User: What surface does this nanobody cover on its target, a thioredoxin-like fold domain-containing protein from Bacillota?

Target: MKNIKVIYLESETCGVCHALQPRVEEVTEQEGIALEVINVTQHPEVASQYQVLTVPVAIVFVGEREFARQGRFIDMELFEKQLQQAKEFVQMEDYPS

Starting nanobody: EVQLVESGGRLVRTGGSLRLSCAASGRTSGIIDMGWFRQAPGKEREVVAAIVLSEGETWHADFVKGRFTISRDNAKNTVYLQMNSLKPEDTAVYYCAATQQDRETAQQTTYWGQGTQVTVSS

Model: It covers the target's A68–G71 strand, the loop after it, and the stretch from S48 to T54, with each chain numbered sequentially rather than by an antibody scheme. CDR3 lies along the strand, while E55 and E57 of CDR2 form salt bridges with target R72. Binder D33, F37 and A50 surround target L53. All structures and binding outcomes here are computed, not measured, and come from assessing the interfaces of predicted complexes.

User: Is the binder mutation S29F an upgrade?

Model: No, it is predicted to be more of a sidegrade. Neither serine nor phenylalanine at this CDR1 position makes lasting contact with the target, so the ring seems to have nothing to rest against.

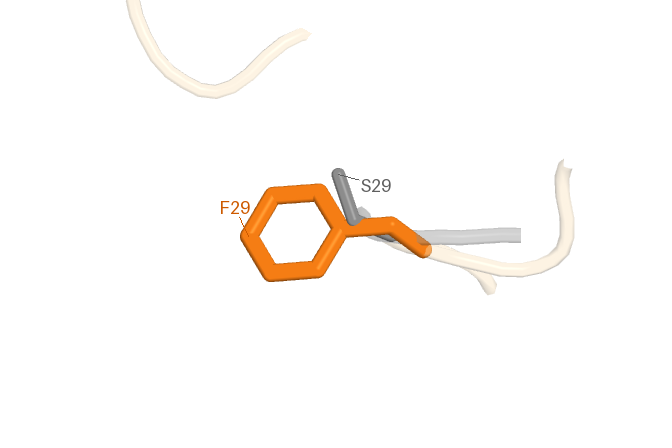
S29F, with the old side chain gray and the new one orange; target residues, blue in close-ups, are too distant to appear. These views use one predicted model apiece and draw its polar contacts as dashes; only those that persist from model to model count as bonds in the text.

User: For V52Y, which way does binding move?

Model: Downward: predicted binding deteriorates. The CDR2 valine sits against target T54 and R72. Tyrosine keeps R72 and reaches target F73 but gives up T54, suggesting that the compact side chain fits better.

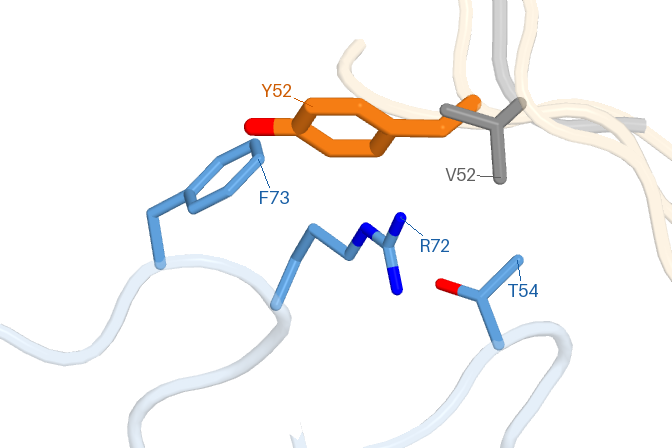
V52Y with target T54, R72 and F73.

User: Is A98W an improvement over the running best?

Model: No, it is a predicted step backward. The CDR3 alanine grazes target L53, whereas tryptophan finds no stable contact. Binder V47 gains contact with target S48, and binder Q108 a backbone hydrogen bond to target R69, so the contacts don't readily explain the decline.

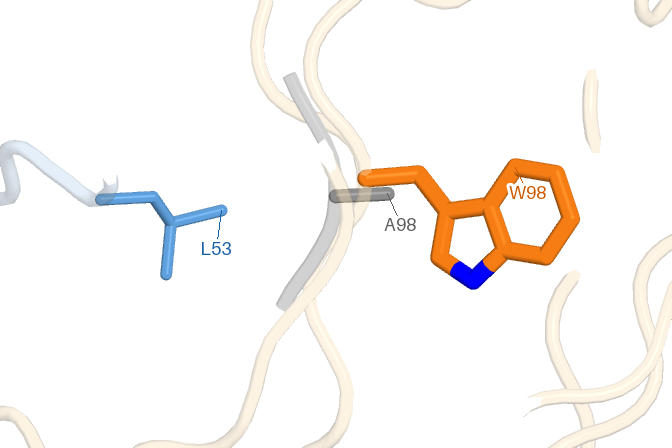
A98W with target L53.

User: Is E55D/E104K/A106G an upgrade?

Model: No, the models make it a sidegrade. In CDR2, the shorter acid preserves the salt bridge to target R72, and binder S54 gains contact with target F73. In CDR3, lysine brushes target L78 where glutamate had no steady partner, while glycine trades alanine's packing against target Q70 for glancing contacts.

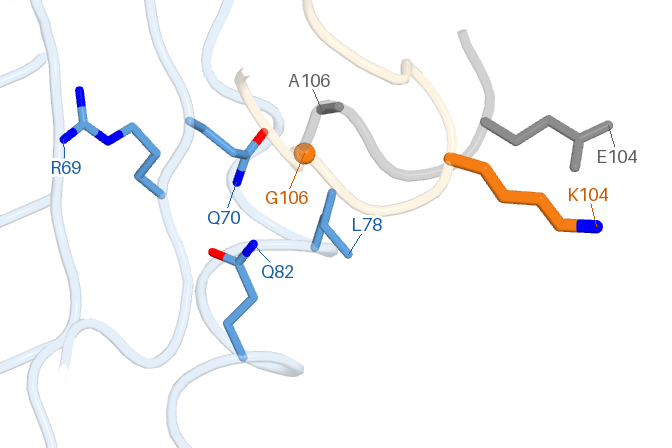
A106G and E104K with target R69, Q70, L78 and Q82.

User: In which direction does M34V shift binding?

Model: Neither way, by prediction. Methionine and valine at this CDR1 position both only skim target L53.

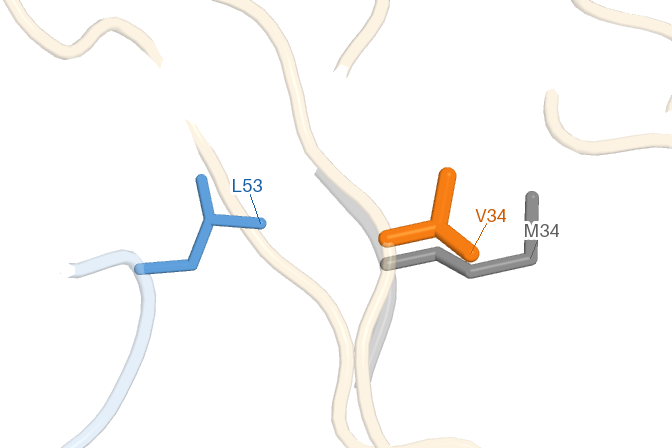
M34V with target L53.

User: Does Q108E improve on the running best?

Model: No, predicted binding takes a step backward. The CDR3 glutamine lies against target R69 and Q70, but with glutamate the binder cannot be placed reliably. An acid near an arginine may look attractive, yet partly burying its charge could cost more than it returns.

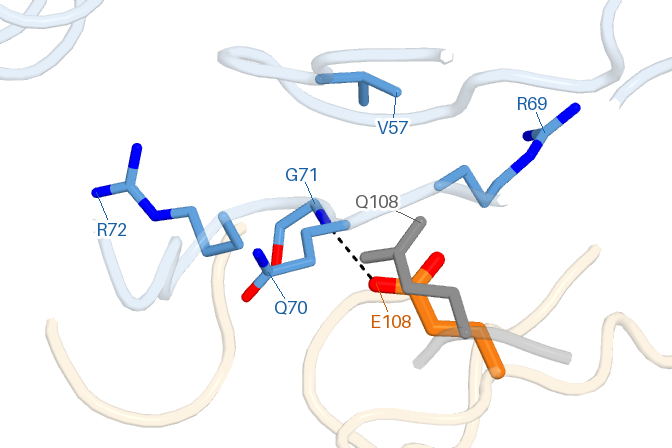
Q108E with target V57 and R69–R72.

User: Is Q108Y an upgrade?

Model: Yes, a predicted upgrade, and it replaces the starting design as the running best. Tyrosine keeps glutamine's contacts with target R69 and Q70 and extends to G71. Its flat ring plausibly covers more of the strand, where glycine leaves the backbone accessible.

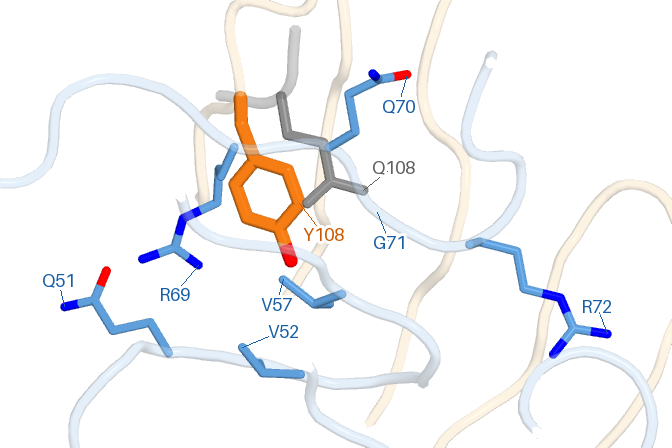
Q108Y with target Q51, V52, V57 and R69–R72.

User: For I32V/G35T/I51K, which way does binding go?

Model: Sharply downward in the prediction. Beforehand, CDR1's I32 lightly touches target G71 and R72, CDR1's G35 grazes target L53, and CDR2's I51 grazes target T54. Afterward, no dependable binding arrangement emerges, and this design alone cannot tell us which mutation is responsible.

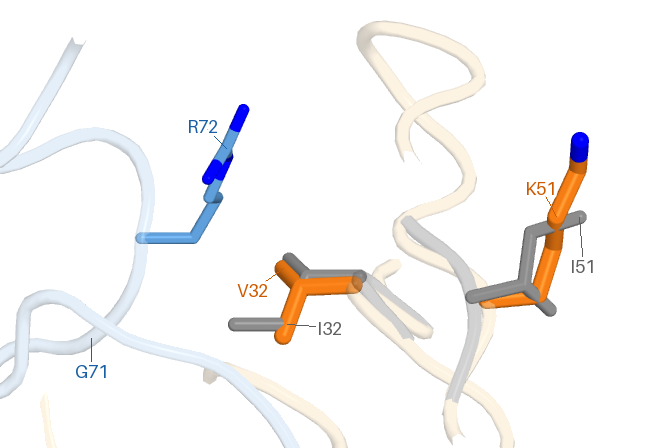
I32V and I51K laid onto the earlier design's pose, with target G71 and R72.

User: Is I51K alone an improvement over the running best?

Model: No, it is computed to be on par. Lysine, like isoleucine, hardly meets target T54. That points to I32V, G35T or an effect of the combination as the source of the preceding loss.

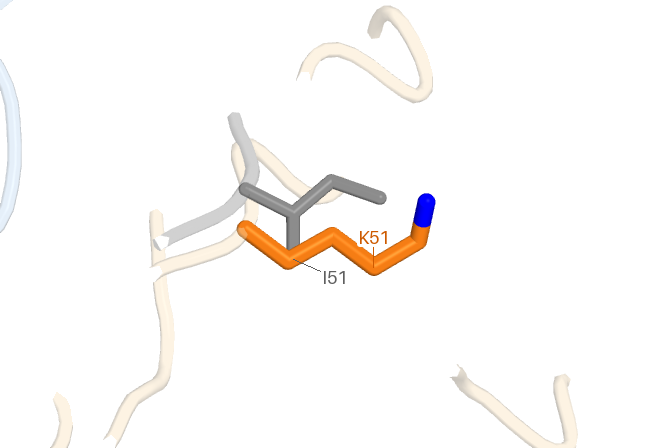
I51K, with no target residue near enough to draw.

User: Is T99S an upgrade?

Model: Yes, a modelled upgrade, carried forward alongside Q108Y. Either residue at this CDR3 position only brushes target L53, but binder A106 now settles against target L78. Removing threonine's methyl group may let the loop adjust, so the benefit could be indirect.

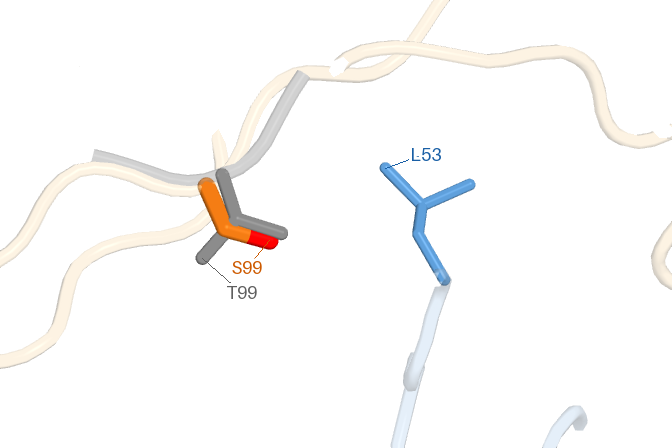
T99S with target L53.

User: What direction does binding take with E57D/A98G/Y108T?

Model: Upward: predicted binding improves, and all three mutations enter the running best. Binder D57 retains the salt bridge to target R72, and G98, like alanine, skims target L53. T108 still rests against target R69 and Q70, replaces tyrosine's packing at G71 with a hydrogen bond to its backbone, and bonds backbone to backbone with R69. Threonine favors extended conformations, which may suit pairing with a strand.

Elsewhere, binder I32 gains contact with target F73, and binder Q107 with target A68. Binder Q101 leaves target Q70 and gains a hydrogen bond to the F73 backbone. This comparison cannot credit any single mutation.

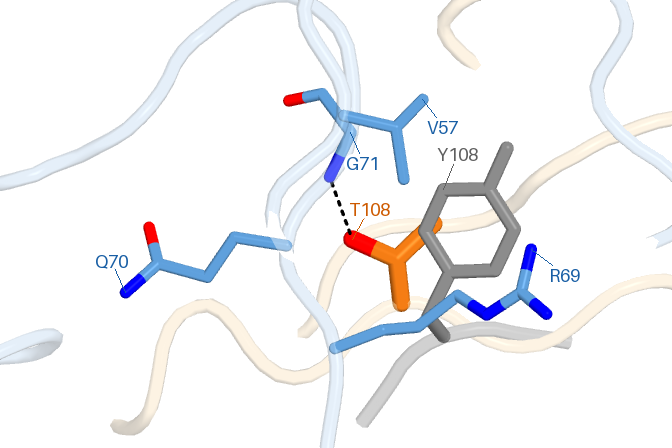
Y108T with target V57, R69, Q70 and G71.

User: Does V52P improve on that design?

Model: No, it is predicted to be on par. Proline keeps valine's contact with target R72 but not T54, and the salt bridges from binder E55 and D57 disappear. Other contacts may compensate: binder E55 makes a backbone hydrogen bond with target R72, binder I32 leans on that arginine, and binder Q101 on target F73.

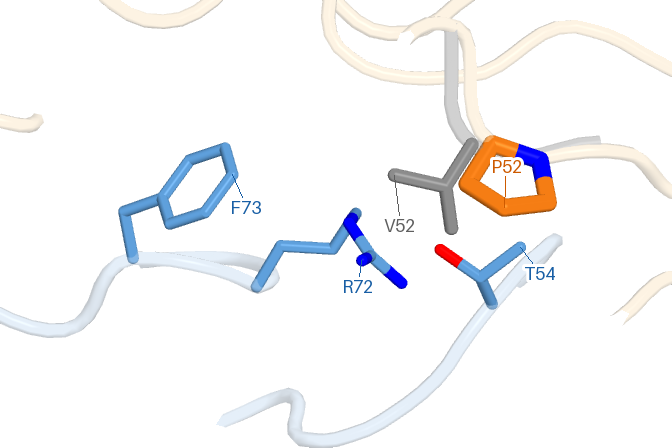
V52P with target T54, R72 and F73.

User: Is I32L an upgrade?

Model: No, a predicted downgrade. Leucine retains isoleucine's contacts with target G71 and F73 and adds R72, while binder E55 loses its contact with F73. The different branching may disturb how CDR1 and CDR2 share this target loop.

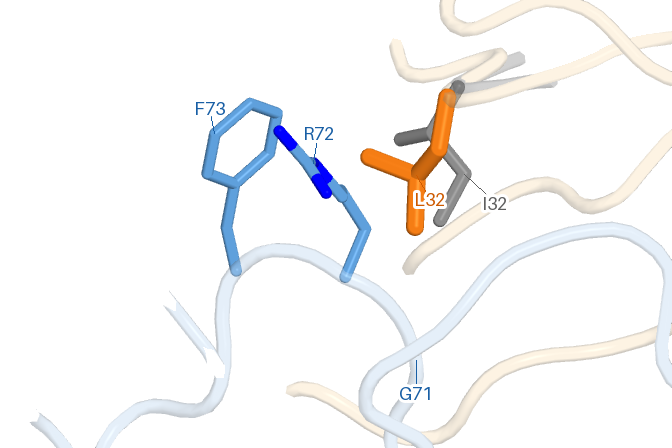
I32L with target G71, R72 and F73.

User: Which way does G35D move binding?

Model: Steeply downward, by prediction. The binder's glycine lies just within reach of target L53, and with aspartate the complex cannot be modelled with confidence. There is probably little room for a side chain here, particularly a charged one beside leucine.

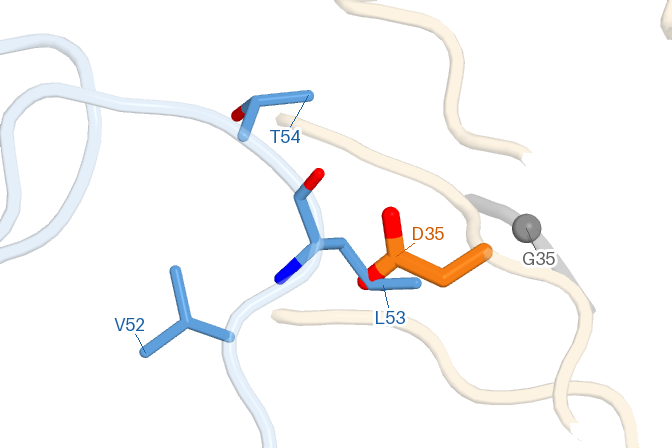
G35D laid onto the earlier design's pose, with target V52, L53 and T54.

User: Is I51V/D57N/T105I an improvement over the running best?

Model: No, it is a large predicted step backward. Neutral asparagine loses aspartate's salt bridge to target R72. Binder position 51 still grazes target T54, and CDR3 position 105 still grazes target L78 and Q82. Binder Q101 and Q107 also lose their hydrogen bonds to the backbone of target G71 and R69. The missing charge may contribute, but it is not tested separately.

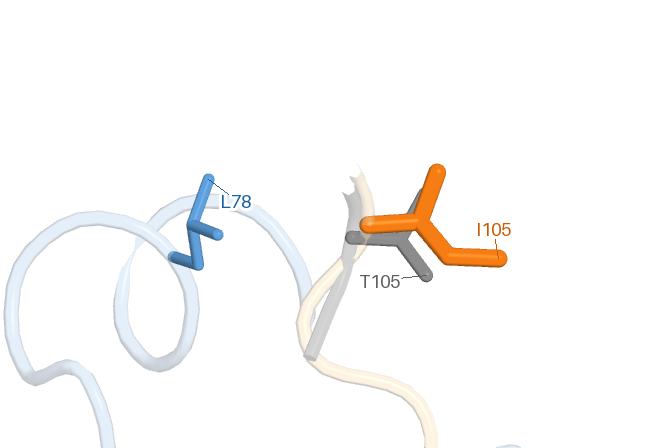
T105I with target L78.

User: Is T108Y an upgrade in the current design?

Model: No, a large predicted downgrade. Tyrosine covers target R69 through G71 but lacks threonine's hydrogen bonds. Binder Q107 loses its hold on target A68 and the R69 backbone, and binder E55 leaves target F73. Although tyrosine outranks glutamine in the starting design, threonine is much preferred here, probably because it supports pairing along the strand.

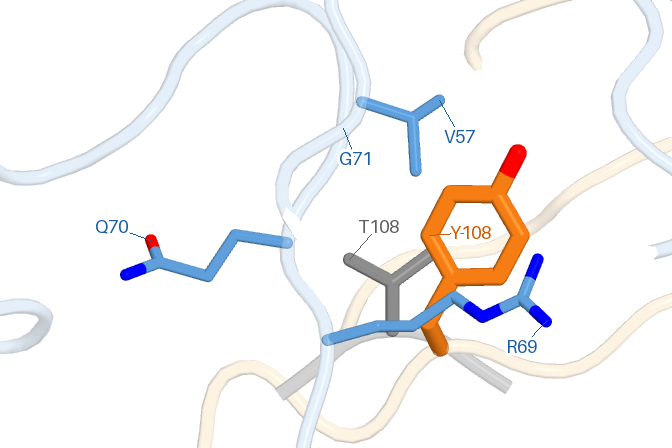
T108Y with target V57, R69, Q70 and G71.

User: For A106G alone, what is the direction of any change?

Model: No clear change is predicted. Alanine's packing against target Q70 and L78 gives way to faint contacts with these and with target R69 and Q82. The methyl group appears dispensable, though the running best keeps it.

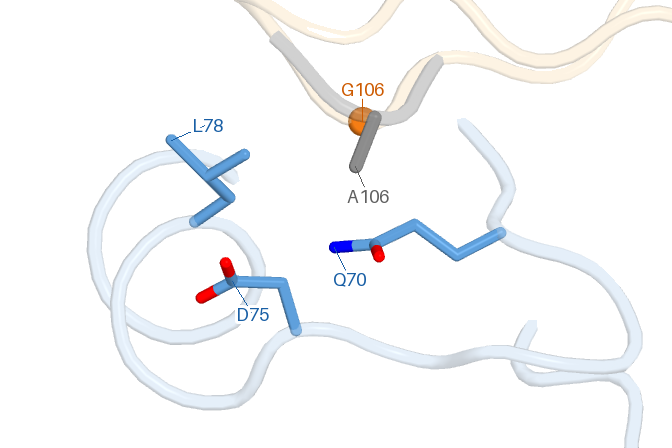
A106G with target Q70, D75 and L78.

User: Does A106G/T108Q/T110S improve on the running best?

Model: No, the models show a step backward. Glycine again loosens contact with target Q70 and L78. Glutamine keeps the backbone pairing with target R69 but loses Q70 and the bond to G71. In CDR3, S110 brushes target Q51 but no longer R69. Binder Q101 gains target Q70, while binder I32 loses target G71 and binder Q107 its hydrogen bond to target Q82. Since A106G alone is neutral, T108Q is a reasonable suspect, though not isolated.

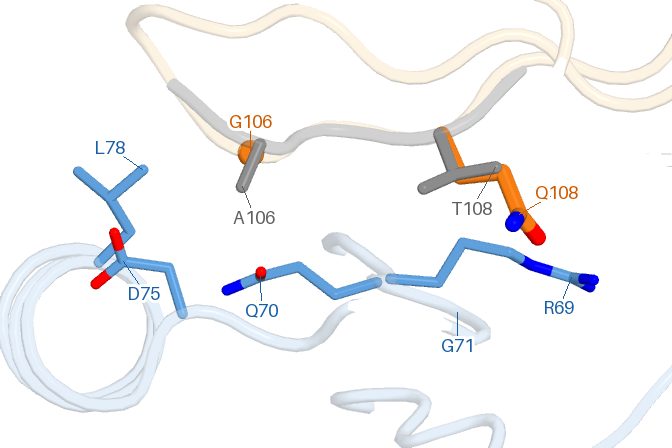
T108Q and A106G with target R69, Q70, G71, D75 and L78.

User: Is T105L an upgrade?

Model: No, a large computed downgrade. Threonine lightly touches target L78 and Q82, and leucine only Q82. Binder E55 loses target F73, binder T108 loses target Q70, and binder Q107 no longer bonds to target Q82. Threonine may help shape CDR3, so T105I could also have contributed to the loss with I51V/D57N/T105I.

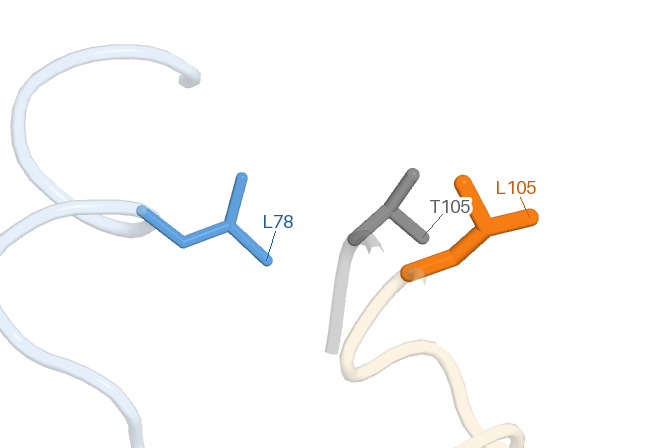
T105L with target L78.

User: Which design ranks best overall?

Model: The one carrying E57D/A98G/T99S/Q108T relative to the start. Its predicted binding is far better, and its interface is modelled with confidence.

Its sequence is: EVQLVESGGRLVRTGGSLRLSCAASGRTSGIIDMGWFRQAPGKEREVVAAIVLSEGDTWHADFVKGRFTISRDNAKNTVYLQMNSLKPEDTAVYYCAGSQQDRETAQTTTYWGQGTQVTVSS

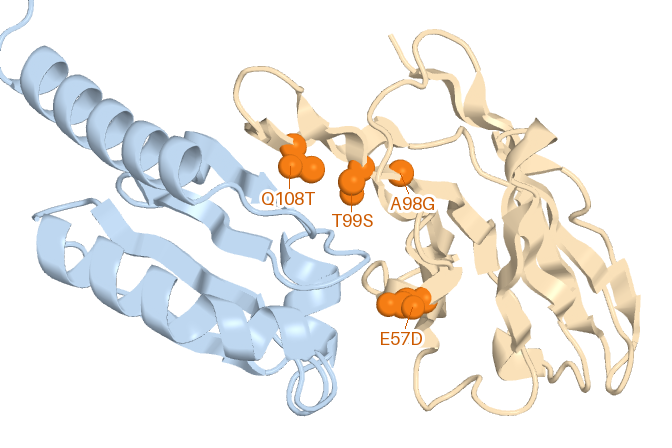
The whole final complex, with the target pale blue, the binder pale orange and the side chains that differ from the start as orange spheres.

User: What does this target want from a binder?

Model: The predictions favor a CDR3 that hydrogen-bonds to the target's backbone from R69 to F73, through binder Q101, Q107 and T108. Threonine at 108 has the clearest support, while binder S99 and T105 seem to help indirectly.

Around target R72 and F73, they favor binder I32, a compact residue at 52, and acids at 55 and 57, although V52P holds level without the salt bridges. Target L53 is enclosed by binder D33, F37, A50 and A97, with D33 also bonding to target T54. Framework residues V47 and W112 meet target S48 and Q51. These contacts around L53 and along the framework are not tested by mutation.

In the binder, the predictions argue against tyrosine at 52, tryptophan at 98, acids at 35 or 108, leucine at 32 or 105, and exchanging T108 for tyrosine. Light contact does not make a position safe to change: binder 34 and 51 tolerate the single mutations tried, while those at 35 and 105 bring large predicted losses.